# Edits to a minibinder for a Maritimibacter DUF1801 protein

The target is a DUF1801 domain-containing protein from Maritimibacter, or possibly one domain of it.

Target sequence: MSMPDPHTEYLARLPADQCAALTALSARIRTRLPRAEACISYAMPAFRVTSSTGKPAIAAGFAAFTRHLGFYPFSGSIVPQLAPRLAKAGFKTSKSGVTFTPGHPLPDWALDDLIRLRLAEIG

Starting binder sequence: MEDEERKREHKRLFRRVLARFAKEHGIPPKKAKLVVNLFEDFVLNGDYTEEQYEELAEAFFNSAEND

The predicted pose of the binder on its target:
């Protein structure tokens, strides 16, 4: 491995179940954002993309907490659009993020919609 | 201390720390809402010391300025 992944140290310090869950989530995000740059932003692992006008922007990020995991599209306007559907699927939400657990990962439709809506904002 | 009471105390501490940092550093208006919402999530989901909250706030303000 010629260069360290900026997420590696963050993931390595986590309990095994959280590490496995976020490693899997990271791969699912990379599939949807194949040209994004991995970075640390707002104290969490994140993915930076470049807008159509050449401006960098964060498209997705995730974090681990004591008893939960969080996914953040870095917008206060996206999660509320999906909150009713996410709640029916058993996910707690805030204006900026979706809470999940290793035993109850985010479904593909949620990642698809969260990322699509954020990319539309970025332009 | 009960979980709900602890969370309320952490939330009050968070708002004090955030207000201090916003005054000292200035937050771009368009990013202020995102900073507040993300930091609140970290407060509600995390179990940090006051020193760790201040370090987290500094990281958030640096990110808001650069990202």
């Amino acid at each position: 491995m010629s260069m360290p992944d900026p997420h590696t140290e963050y993931l390595a310090r986590l309990p095994a179940d959280q590490c496995a869950a976020l490693t899997a989530l990271s791969a699912r995000i990379r599939t949807r954002l194949p040209r994004a740059e991995a970075c640390i932003s707002y104290a969490m692992p994140a993915f930076r993309v470049t807008s159509s006008t050449g401006k960098p922007a964060i498209a997705a990020g995730f974090a681990a907490f004591t008893r939960h995991l969080g996914f953040y599209p870095f917008s206060g306007s996206i999660v509320p659009q999906l909150a009713p559907r996410l709640a029916k699927a058993g996910f707690k939400t805030s204006k900026s993020g979706v809470t999940f657990t290793p035993g109850h990962p985010l479904p593909d439709w949620a990642l698809d919609d969260l990322i699509r809506l954020r990319l539309a904002e970025i332009g | 201390m009960e979980d709900e009471e602890r969370k309320r105390e952490h939330k009050r501490l968070f708002r004090r720390v955030l207000a201090r940092f916003a005054k000292e550093h200035g937050i771009p208006p368009k990013k202020a809402k995102l900073v507040v919402n993300l930091f609140e999530d970290f407060v509600l989901n995390g179990d940090y010391t006051e020193e760790q909250y201040e370090e987290l706030a500094e990281a958030f303000f640096n990110s808001a300025e650069n990202d």

All structures and outcomes here are computed predictions, and no affinity has been measured.

## Step 1: Gln34, Ile60 and Leu63

With glutamine in place of Leu34, isoleucine in place of Phe60 and leucine in place of Ser63, the design is a far poorer predicted binder. In the starting binder, Leu34 on helix 2 rests against the target's Phe74. On helix 3, Phe60 and Ser63 both lie against the target's Tyr42, and the serine hydrogen-bonds to its backbone. The variant cannot be placed reliably on the target. Losing an aromatic ring or a hydroxyl could matter, as could putting a polar amide beside a phenyl ring, but these effects cannot be separated.

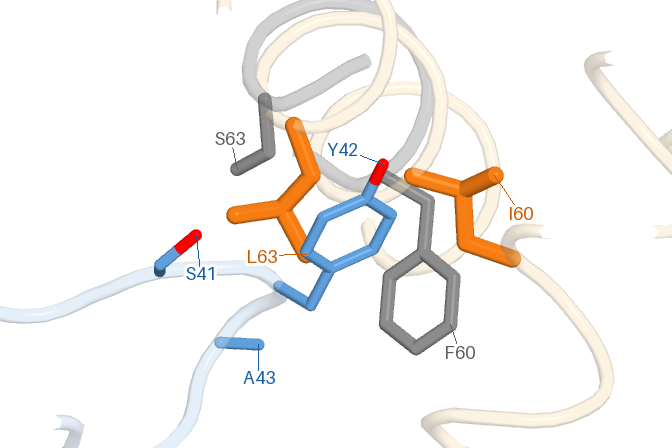
Leucine in place of Ser63 and isoleucine in place of Phe60, overlaid on the earlier pose near target Ser41, Tyr42 and Ala43, with old side chains gray, new ones orange and target residues blue. Only one of the repeated predictions is pictured each time, with dashes for its possible hydrogen bonds; the discussion ignores those that don't recur across predictions.

## Step 2: Ile31, Tyr41 and Trp60

Isoleucine in place of Lys31, tyrosine in place of Asp41 and tryptophan in place of Phe60 also give a much poorer predicted binder. The binder's Lys31 has no lasting contact, whereas its Asp41, on helix 2, meets the target's Tyr72 and hydrogen-bonds to the target's Ser94 and Ser96. Tyrosine is unlikely to reproduce the bonds of a short carboxylate, and tryptophan may be too bulky beside the target's Tyr42. Without a dependable pose, both explanations remain conjecture.

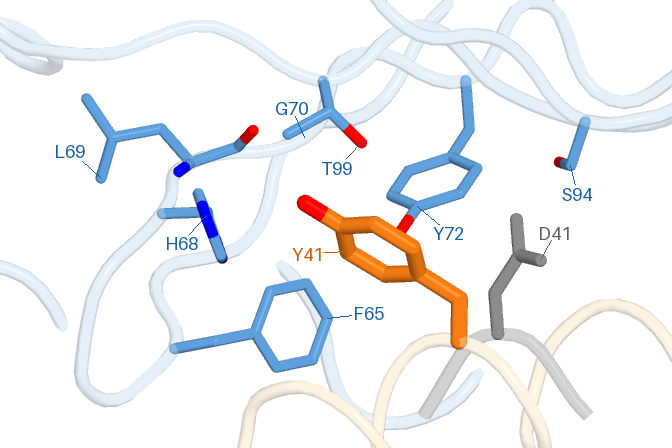
Tyrosine in place of Asp41, overlaid on the earlier pose near target Phe65, Tyr72 and Ser94.

## Step 3: Arg42

Arginine in place of Phe42 is enough by itself to make a far poorer predicted binder. This phenylalanine projects from the binder's helix 2 onto the target's Met44 and Phe65, and with arginine the model no longer settles on a credible complex. The likely reason is that a flexible, charged side chain is costly to bury against a nonpolar surface that suits a flat hydrocarbon ring.

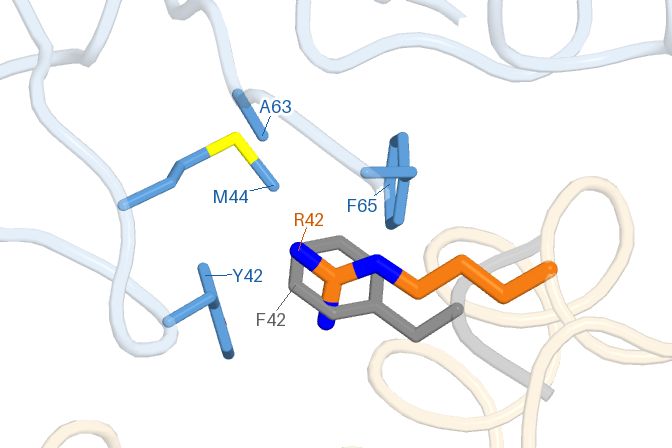
Arginine in place of Phe42, with target Tyr42, Met44, Ala63 and Phe65.

## Step 4: Gln45, Ser59 and Gly67

A much poorer predicted binder results from glutamine in place of Asn45, serine in place of Ala59 and glycine in place of Asp67. The binder's Asn45, late in helix 2, lies against the target's Phe65, while its Ala59 only grazes the target's Ala43. Its terminal Asp67 hydrogen-bonds to Ser41, forms a salt bridge with Arg48 and touches Ile58, all on the target. Glycine has no side chain to offer there, a plausible cost, although the variant's placement is too uncertain to show it.

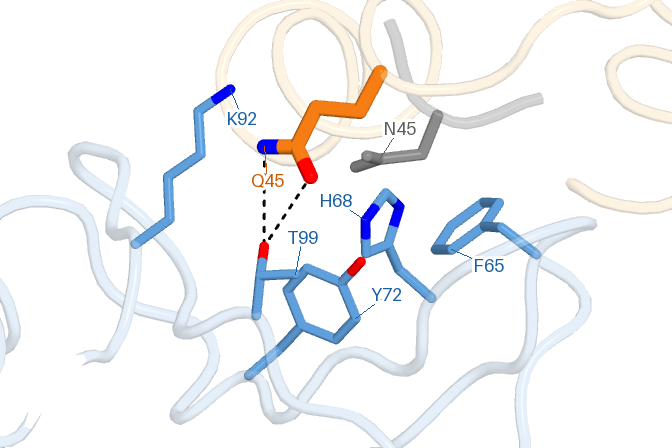
Glutamine in place of Asn45, with target Phe65, His68 and Tyr72.

## Step 5: Glu3, Glu31 and Leu60

The binder next carries glutamate in place of Asp3, glutamate in place of Lys31 and leucine in place of Phe60, and is a far poorer predicted binder. Of the original residues, only Phe60 steadily engages the target, at its Tyr42. Leucine stays hydrophobic but gives up ring-to-ring contact. No trustworthy pose emerges, and the charge reversal at binder position 31 may also contribute.

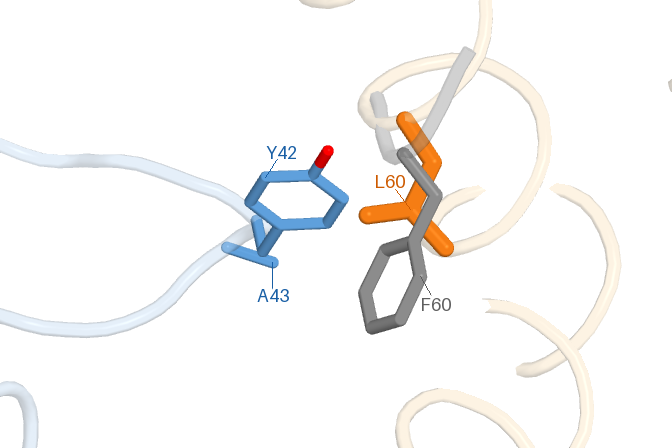
Leucine in place of Phe60, overlaid on the earlier pose beside target Tyr42 and Ala43.

## Step 6: Ser28

Serine in place of Pro28 makes a far better predicted binder. The position lies in the binder's loop before helix 2, and neither residue has a steady contact with the target. The changes appear further along the chain: the binder's Leu34 gains contact with the target's Ser75, and its Val35 with the target's Tyr42. Less favorably, the binder's Lys33 approaches the target's similarly charged Lys95, and its Asp67 leaves the target's Ile58.

Proline restricts backbone geometry, so serine may let helix 2 seat more closely, though this is an inference. The edit is carried forward, and this variant becomes the best design so far.

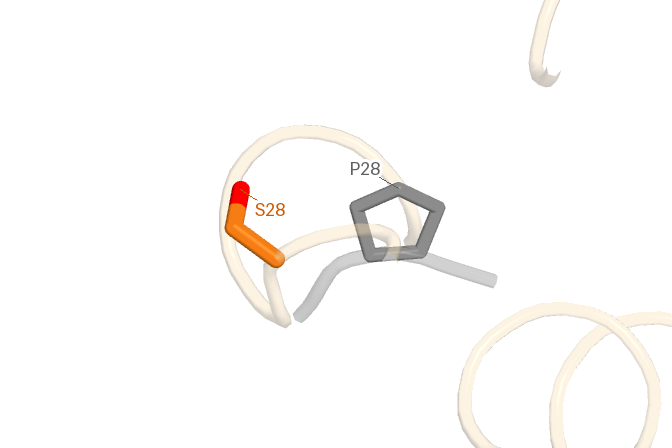
Serine in place of Pro28, with no target residue near enough to be drawn.

## Step 7: Ser45, Leu59 and Ile63

Against the new best design so far, serine in place of Asn45, leucine in place of Ala59 and isoleucine in place of Ser63 yield a much poorer predicted binder. Serine offers less surface to the target's Phe65, leucine adds bulk where alanine skims the target's Ala43, and isoleucine lacks a hydroxyl for the backbone of the target's Tyr42. As in step 1, a hydrophobic residue at binder position 63 accompanies an unresolved pose, but neither step isolates it.

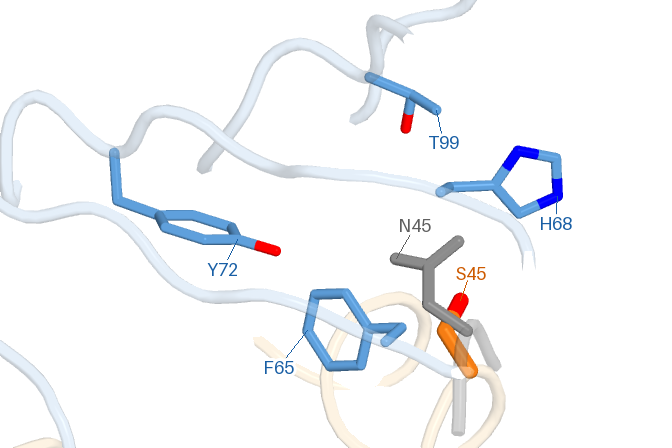
Serine in place of Asn45, with target Phe65, His68 and Tyr72.

## Step 8: His31

With histidine in place of Lys31, the design is a far poorer predicted binder. The lysine, early in the binder's helix 2, now just brushes the target's Tyr42, yet its replacement leaves no reliable complex. So light a contact does not explain the result. Lysine's charge or its greater preference for helices may be involved.

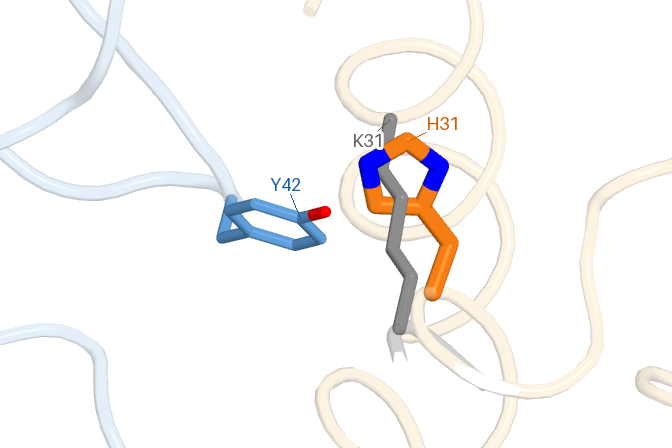
Histidine in place of Lys31, beside target Tyr42.

## Step 9: Val41, Tyr42 and Gly45

Valine in place of Asp41, tyrosine in place of Phe42 and glycine in place of Asn45 together produce a much poorer predicted binder. The valine keeps contact with the target's Tyr72 and reaches its Phe65, but loses the hydrogen bond to its Ser94. The binder's Phe42 covers Met44, Ala63, Phe65 and Tyr72 of the target. Its replacement keeps only Met44 and Phe65 of these, while hydrogen-bonding to the backbone of the target's Tyr42 and Ala43. Glycine scarcely reaches the target.

Elsewhere, the binder's Leu34 trades the target's Ser75 for the target's Tyr42, and its Leu38 loses the target's Tyr72. The new hydrogen bonds, and relief of the close lysine pair, apparently fail to offset these losses.

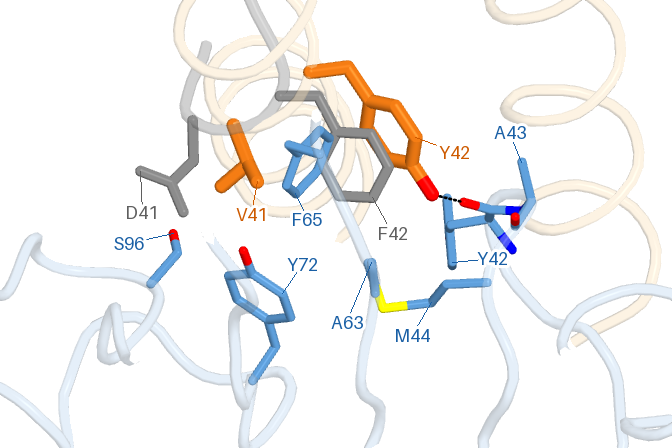
Tyrosine in place of Phe42 and valine in place of Asp41, with target Tyr42, Ala43, Met44, Phe65 and Tyr72.

## Step 10: Ser46

A far poorer predicted binder comes from the single edit of serine in place of Gly46. The glycine sits in the loop after the binder's helix 2, in faint contact with the target's Phe65, and the serine variant has no well-defined placement. Glycine can adopt backbone angles that strain other residues, so the cost may lie in the shape of the turn.

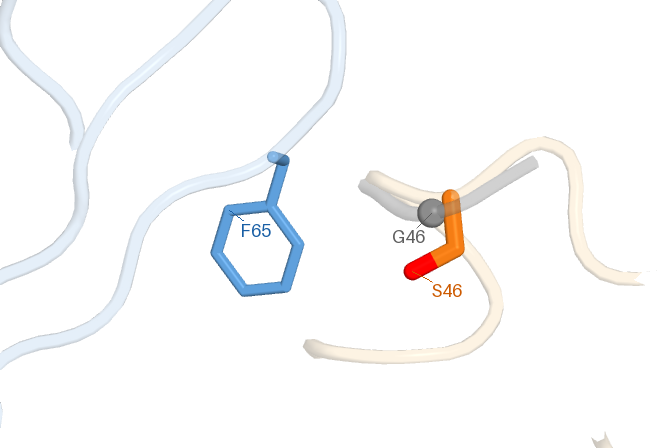
Serine in place of Gly46, beside target Phe65.

## Step 11: Ile34, Leu42 and Pro64

Isoleucine in place of Leu34, leucine in place of Phe42 and proline in place of Ala64 leave a much poorer predicted binder. No convincing pose is found, and each edit offers a possible reason. Isoleucine branches differently against the target's Phe74 and Ser75, and leucine may underfill the hydrophobic patch around the target's Met44. Proline could distort the end of the binder's helix 3, where alanine lightly touches the target's Tyr42.

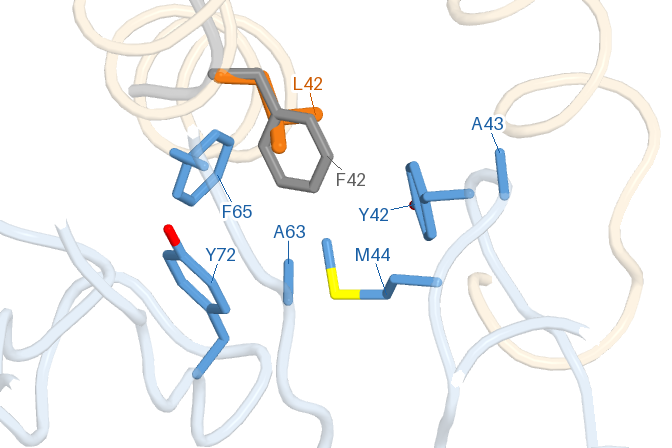
Leucine in place of Phe42, with target Met44, Ala63, Phe65 and Tyr72.

## Step 12: Asp37

Aspartate in place of Asn37 gives a far poorer predicted binder. From the binder's helix 2, the asparagine only skirts the target's Lys95 and Ser96. The aspartate variant gains a backbone hydrogen bond to that serine, but shows no salt bridge to the lysine, despite their opposite charges. These contacts do not account for the decline.

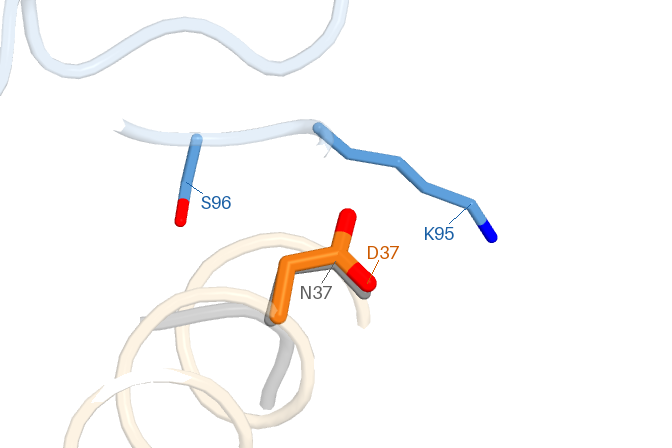
Aspartate in place of Asn37, beside target Lys95 and Ser96.

## Step 13: Asp37, Arg44 and Val47

Combining aspartate in place of Asn37 with arginine in place of Leu44 and valine in place of Asp47 again makes a much poorer predicted binder. The aspartate stays at the fringe of the target's Lys95 and Ser96. Arginine, on the binder's helix 2, picks up a faint contact with the target's Ser94, while valine in the following loop loses one with the target's Thr66. Since Asp37 alone already fares badly, little can be concluded about its companions.

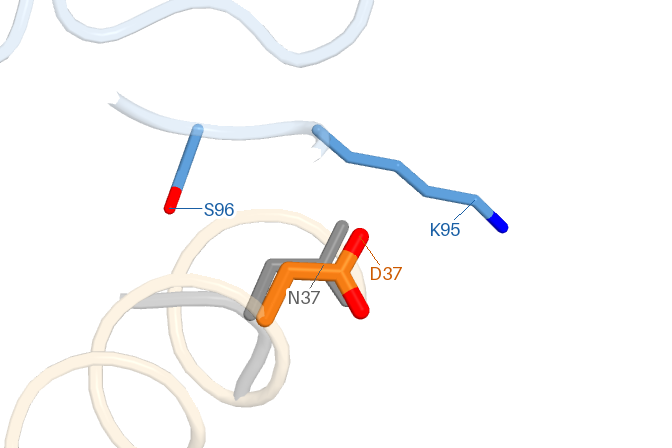
Aspartate in place of Asn37 in this variant, with target Lys95 and Ser96.

## Step 14: Phe34, Glu45 and Lys67

The design is a far poorer predicted binder with phenylalanine in place of Leu34, glutamate in place of Asn45 and lysine in place of Asp67. Phenylalanine may crowd the target's Phe74 and Ser75, and glutamate brings a charge to the target's nonpolar Phe65. Lysine puts a positive charge where aspartate pairs with the target's Arg48. The complex is too uncertain to distinguish among these possibilities.

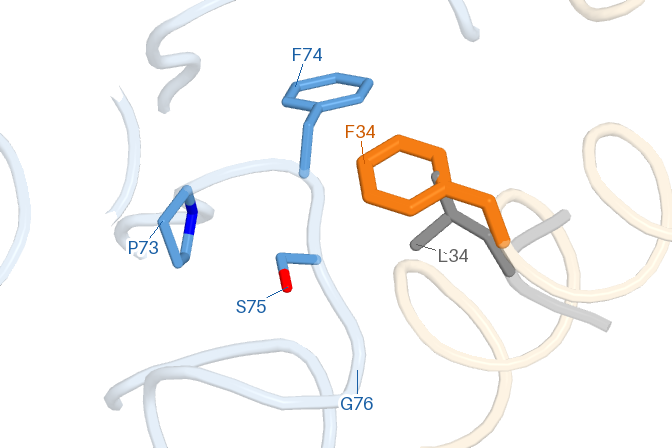
Phenylalanine in place of Leu34, overlaid on the earlier pose along target Pro73, Phe74, Ser75 and Gly76.

## Step 15: Asp37, Leu42 and Phe53

Aspartate in place of Asn37, leucine in place of Phe42 and phenylalanine in place of Tyr53 amount to a much poorer predicted binder. The binder's Tyr53, on helix 3, has no steady target contact to lose. As in step 11, removing the ring that spans the target's Met44, Ala63, Phe65 and Tyr72 coincides with an unreliable pose, although Asp37 could explain the poorer outcome by itself.

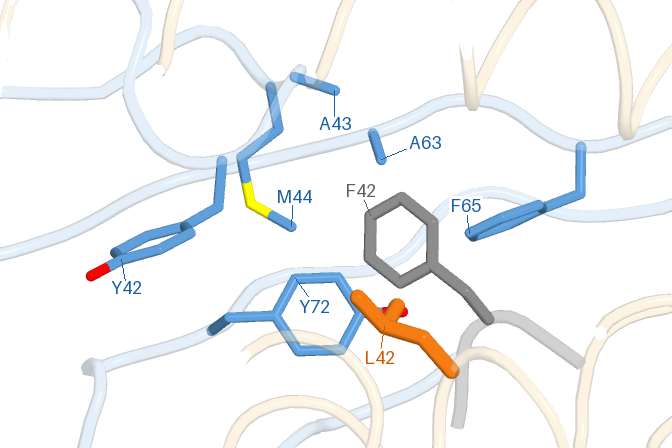
Leucine in place of Phe42 in this variant, with target Met44, Ala63, Phe65 and Tyr72.

## Step 16: Leu45

On its own, leucine in place of Asn45 makes a far poorer predicted binder. Both residues lie against the target's Phe65, which would seem a natural partner for leucine. However, the binder's Phe42 loses the target's Ala63 and Tyr72, while its Leu38 gains the target's Ser96. This suggests that helix 2 shifts, seating the central phenylalanine less well.

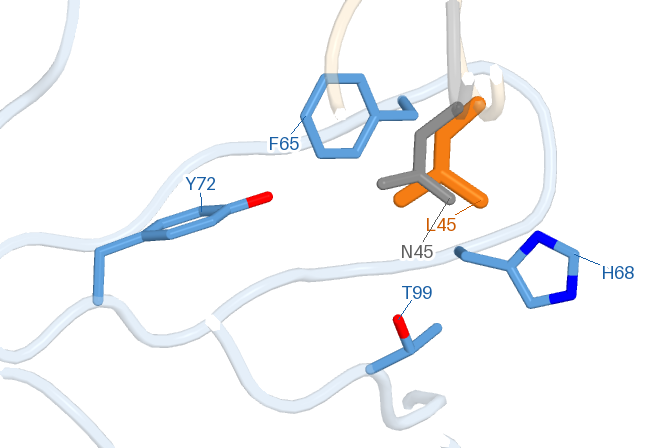
Leucine in place of Asn45, with target Phe65, His68 and Tyr72.

## Step 17: Ile38, Leu45 and Glu48

A much poorer predicted binder follows from isoleucine in place of Leu38, leucine in place of Asn45 and glutamate in place of Tyr48. The binder's Leu38, midway along helix 2, nestles among the target's Tyr42, Met44, Tyr72 and Phe74, and its Tyr48 grazes the target's Phe65 from a loop. The variant's position on the target is unresolved. Isoleucine's branch near the backbone may fit this aromatic cluster badly, but Leu45 is already costly alone.

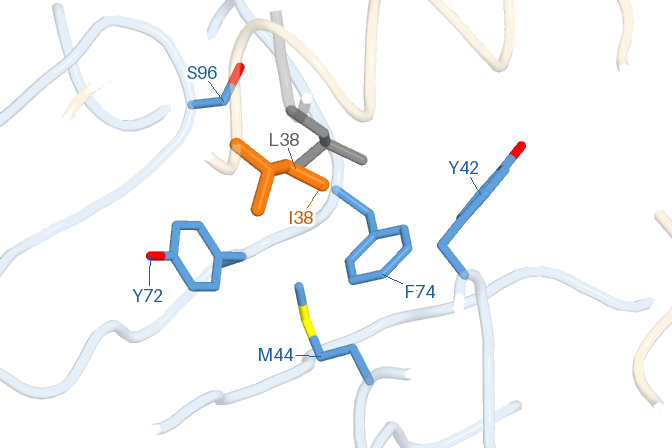
Isoleucine in place of Leu38, among target Tyr42, Met44, Tyr72, Phe74 and Ser96.

## Step 18: Glu13, Gln33 and Leu45

With glutamate in place of Leu13, glutamine in place of Lys33 and leucine in place of Asn45, the design is a better predicted binder. Position 13, on the binder's helix 1, has no steady target contact before or after. Neutral glutamine on helix 2 removes the positive charge beside the target's Lys95, and leucine maintains contact with the target's Phe65.

Because Leu45 alone is much poorer, the recovery depends on one or both of its companions. Relief of charge repulsion is the most direct explanation, but Gln33 is not tested separately from Glu13. All three edits are carried forward in the best design so far.

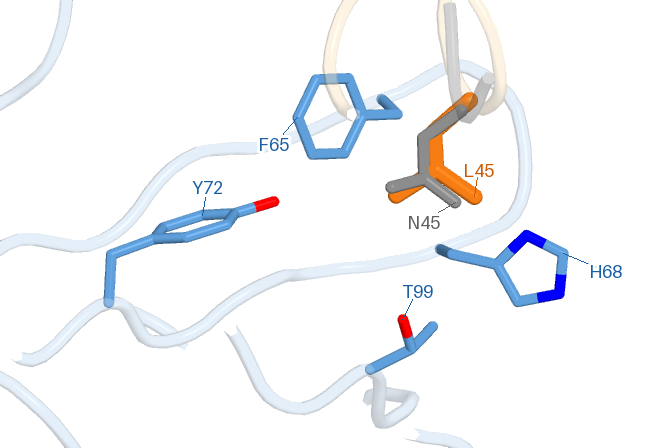
Leucine in place of Asn45 in this variant, with target Phe65, His68 and Tyr72.

## Step 19: Asp37

In this background, aspartate in place of Asn37 gives a comparable predicted binder, and the edit is not kept. Both residues sit at the margin of the target's Lys95 and Ser96. The binder's Leu38 gains contact with the target's Ser96 but loses its Met44, and the binder's Asp41 gains a hydrogen bond to the same serine. These changes may roughly cancel. The contrast with step 12 shows that an edit's predicted effect can depend on the surrounding sequence.

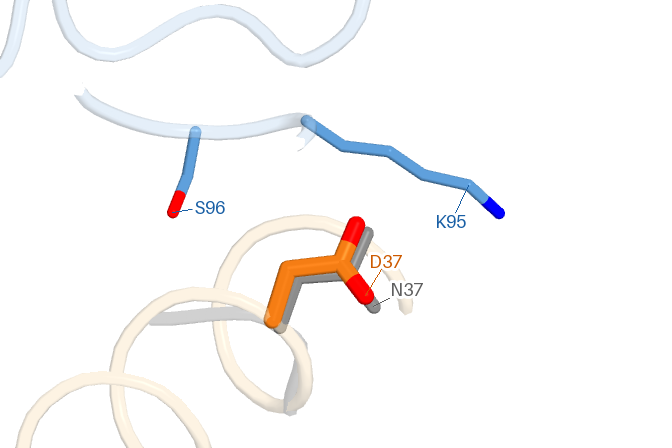
Aspartate in place of Asn37 in this background, near target Lys95 and Ser96.

## The resulting design

The best design overall comes from step 18 and carries Glu13, Ser28, Gln33 and Leu45. It is a far better predicted binder than the starting design, with a confidently modelled interface.

Final binder sequence: MEDEERKREHKREFRRVLARFAKEHGISPKKAQLVVNLFEDFVLLGDYTEEQYEELAEAFFNSAEND

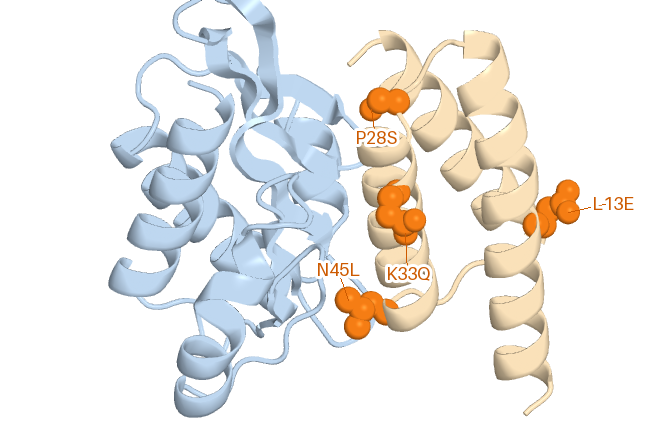
The final complex, with the target pale blue, the binder pale orange and side chains that differ from the start as orange spheres.

## What the target wants from a binder

The predictions favor a hydrophobic face on the binder's helix 2, laid across the target's aromatic residues. At its center, the binder's Leu38 meets the target's Tyr42, Met44, Tyr72 and Phe74, and the binder's Phe42 covers the target's Met44, Ala63, Phe65 and Tyr72. Aliphatic side chains extend this face: the binder's Leu34 against the target's Phe74 and Ser75, and its Val35 against the target's Tyr42. The binder's Leu45 meets the target's Phe65, but is favored only alongside Glu13 and Gln33.

Short polar side chains serve at the edges, where the binder's Asp41 hydrogen-bonds to the target's Ser94 and its Ser63 to the backbone of the target's Tyr42. The binder's aromatic Phe60 also rests on that tyrosine. Replacements at these positions, and at 34 and 38, come only in combinations, so the case for keeping each is indirect.

Away from the main contacts, the predictions favor serine over proline at binder position 28, lysine over histidine at 31 and glycine over serine at 46. They argue against arginine at binder position 42 and, more tentatively, against a smaller or more polar residue there or a positive charge facing the target's Lys95.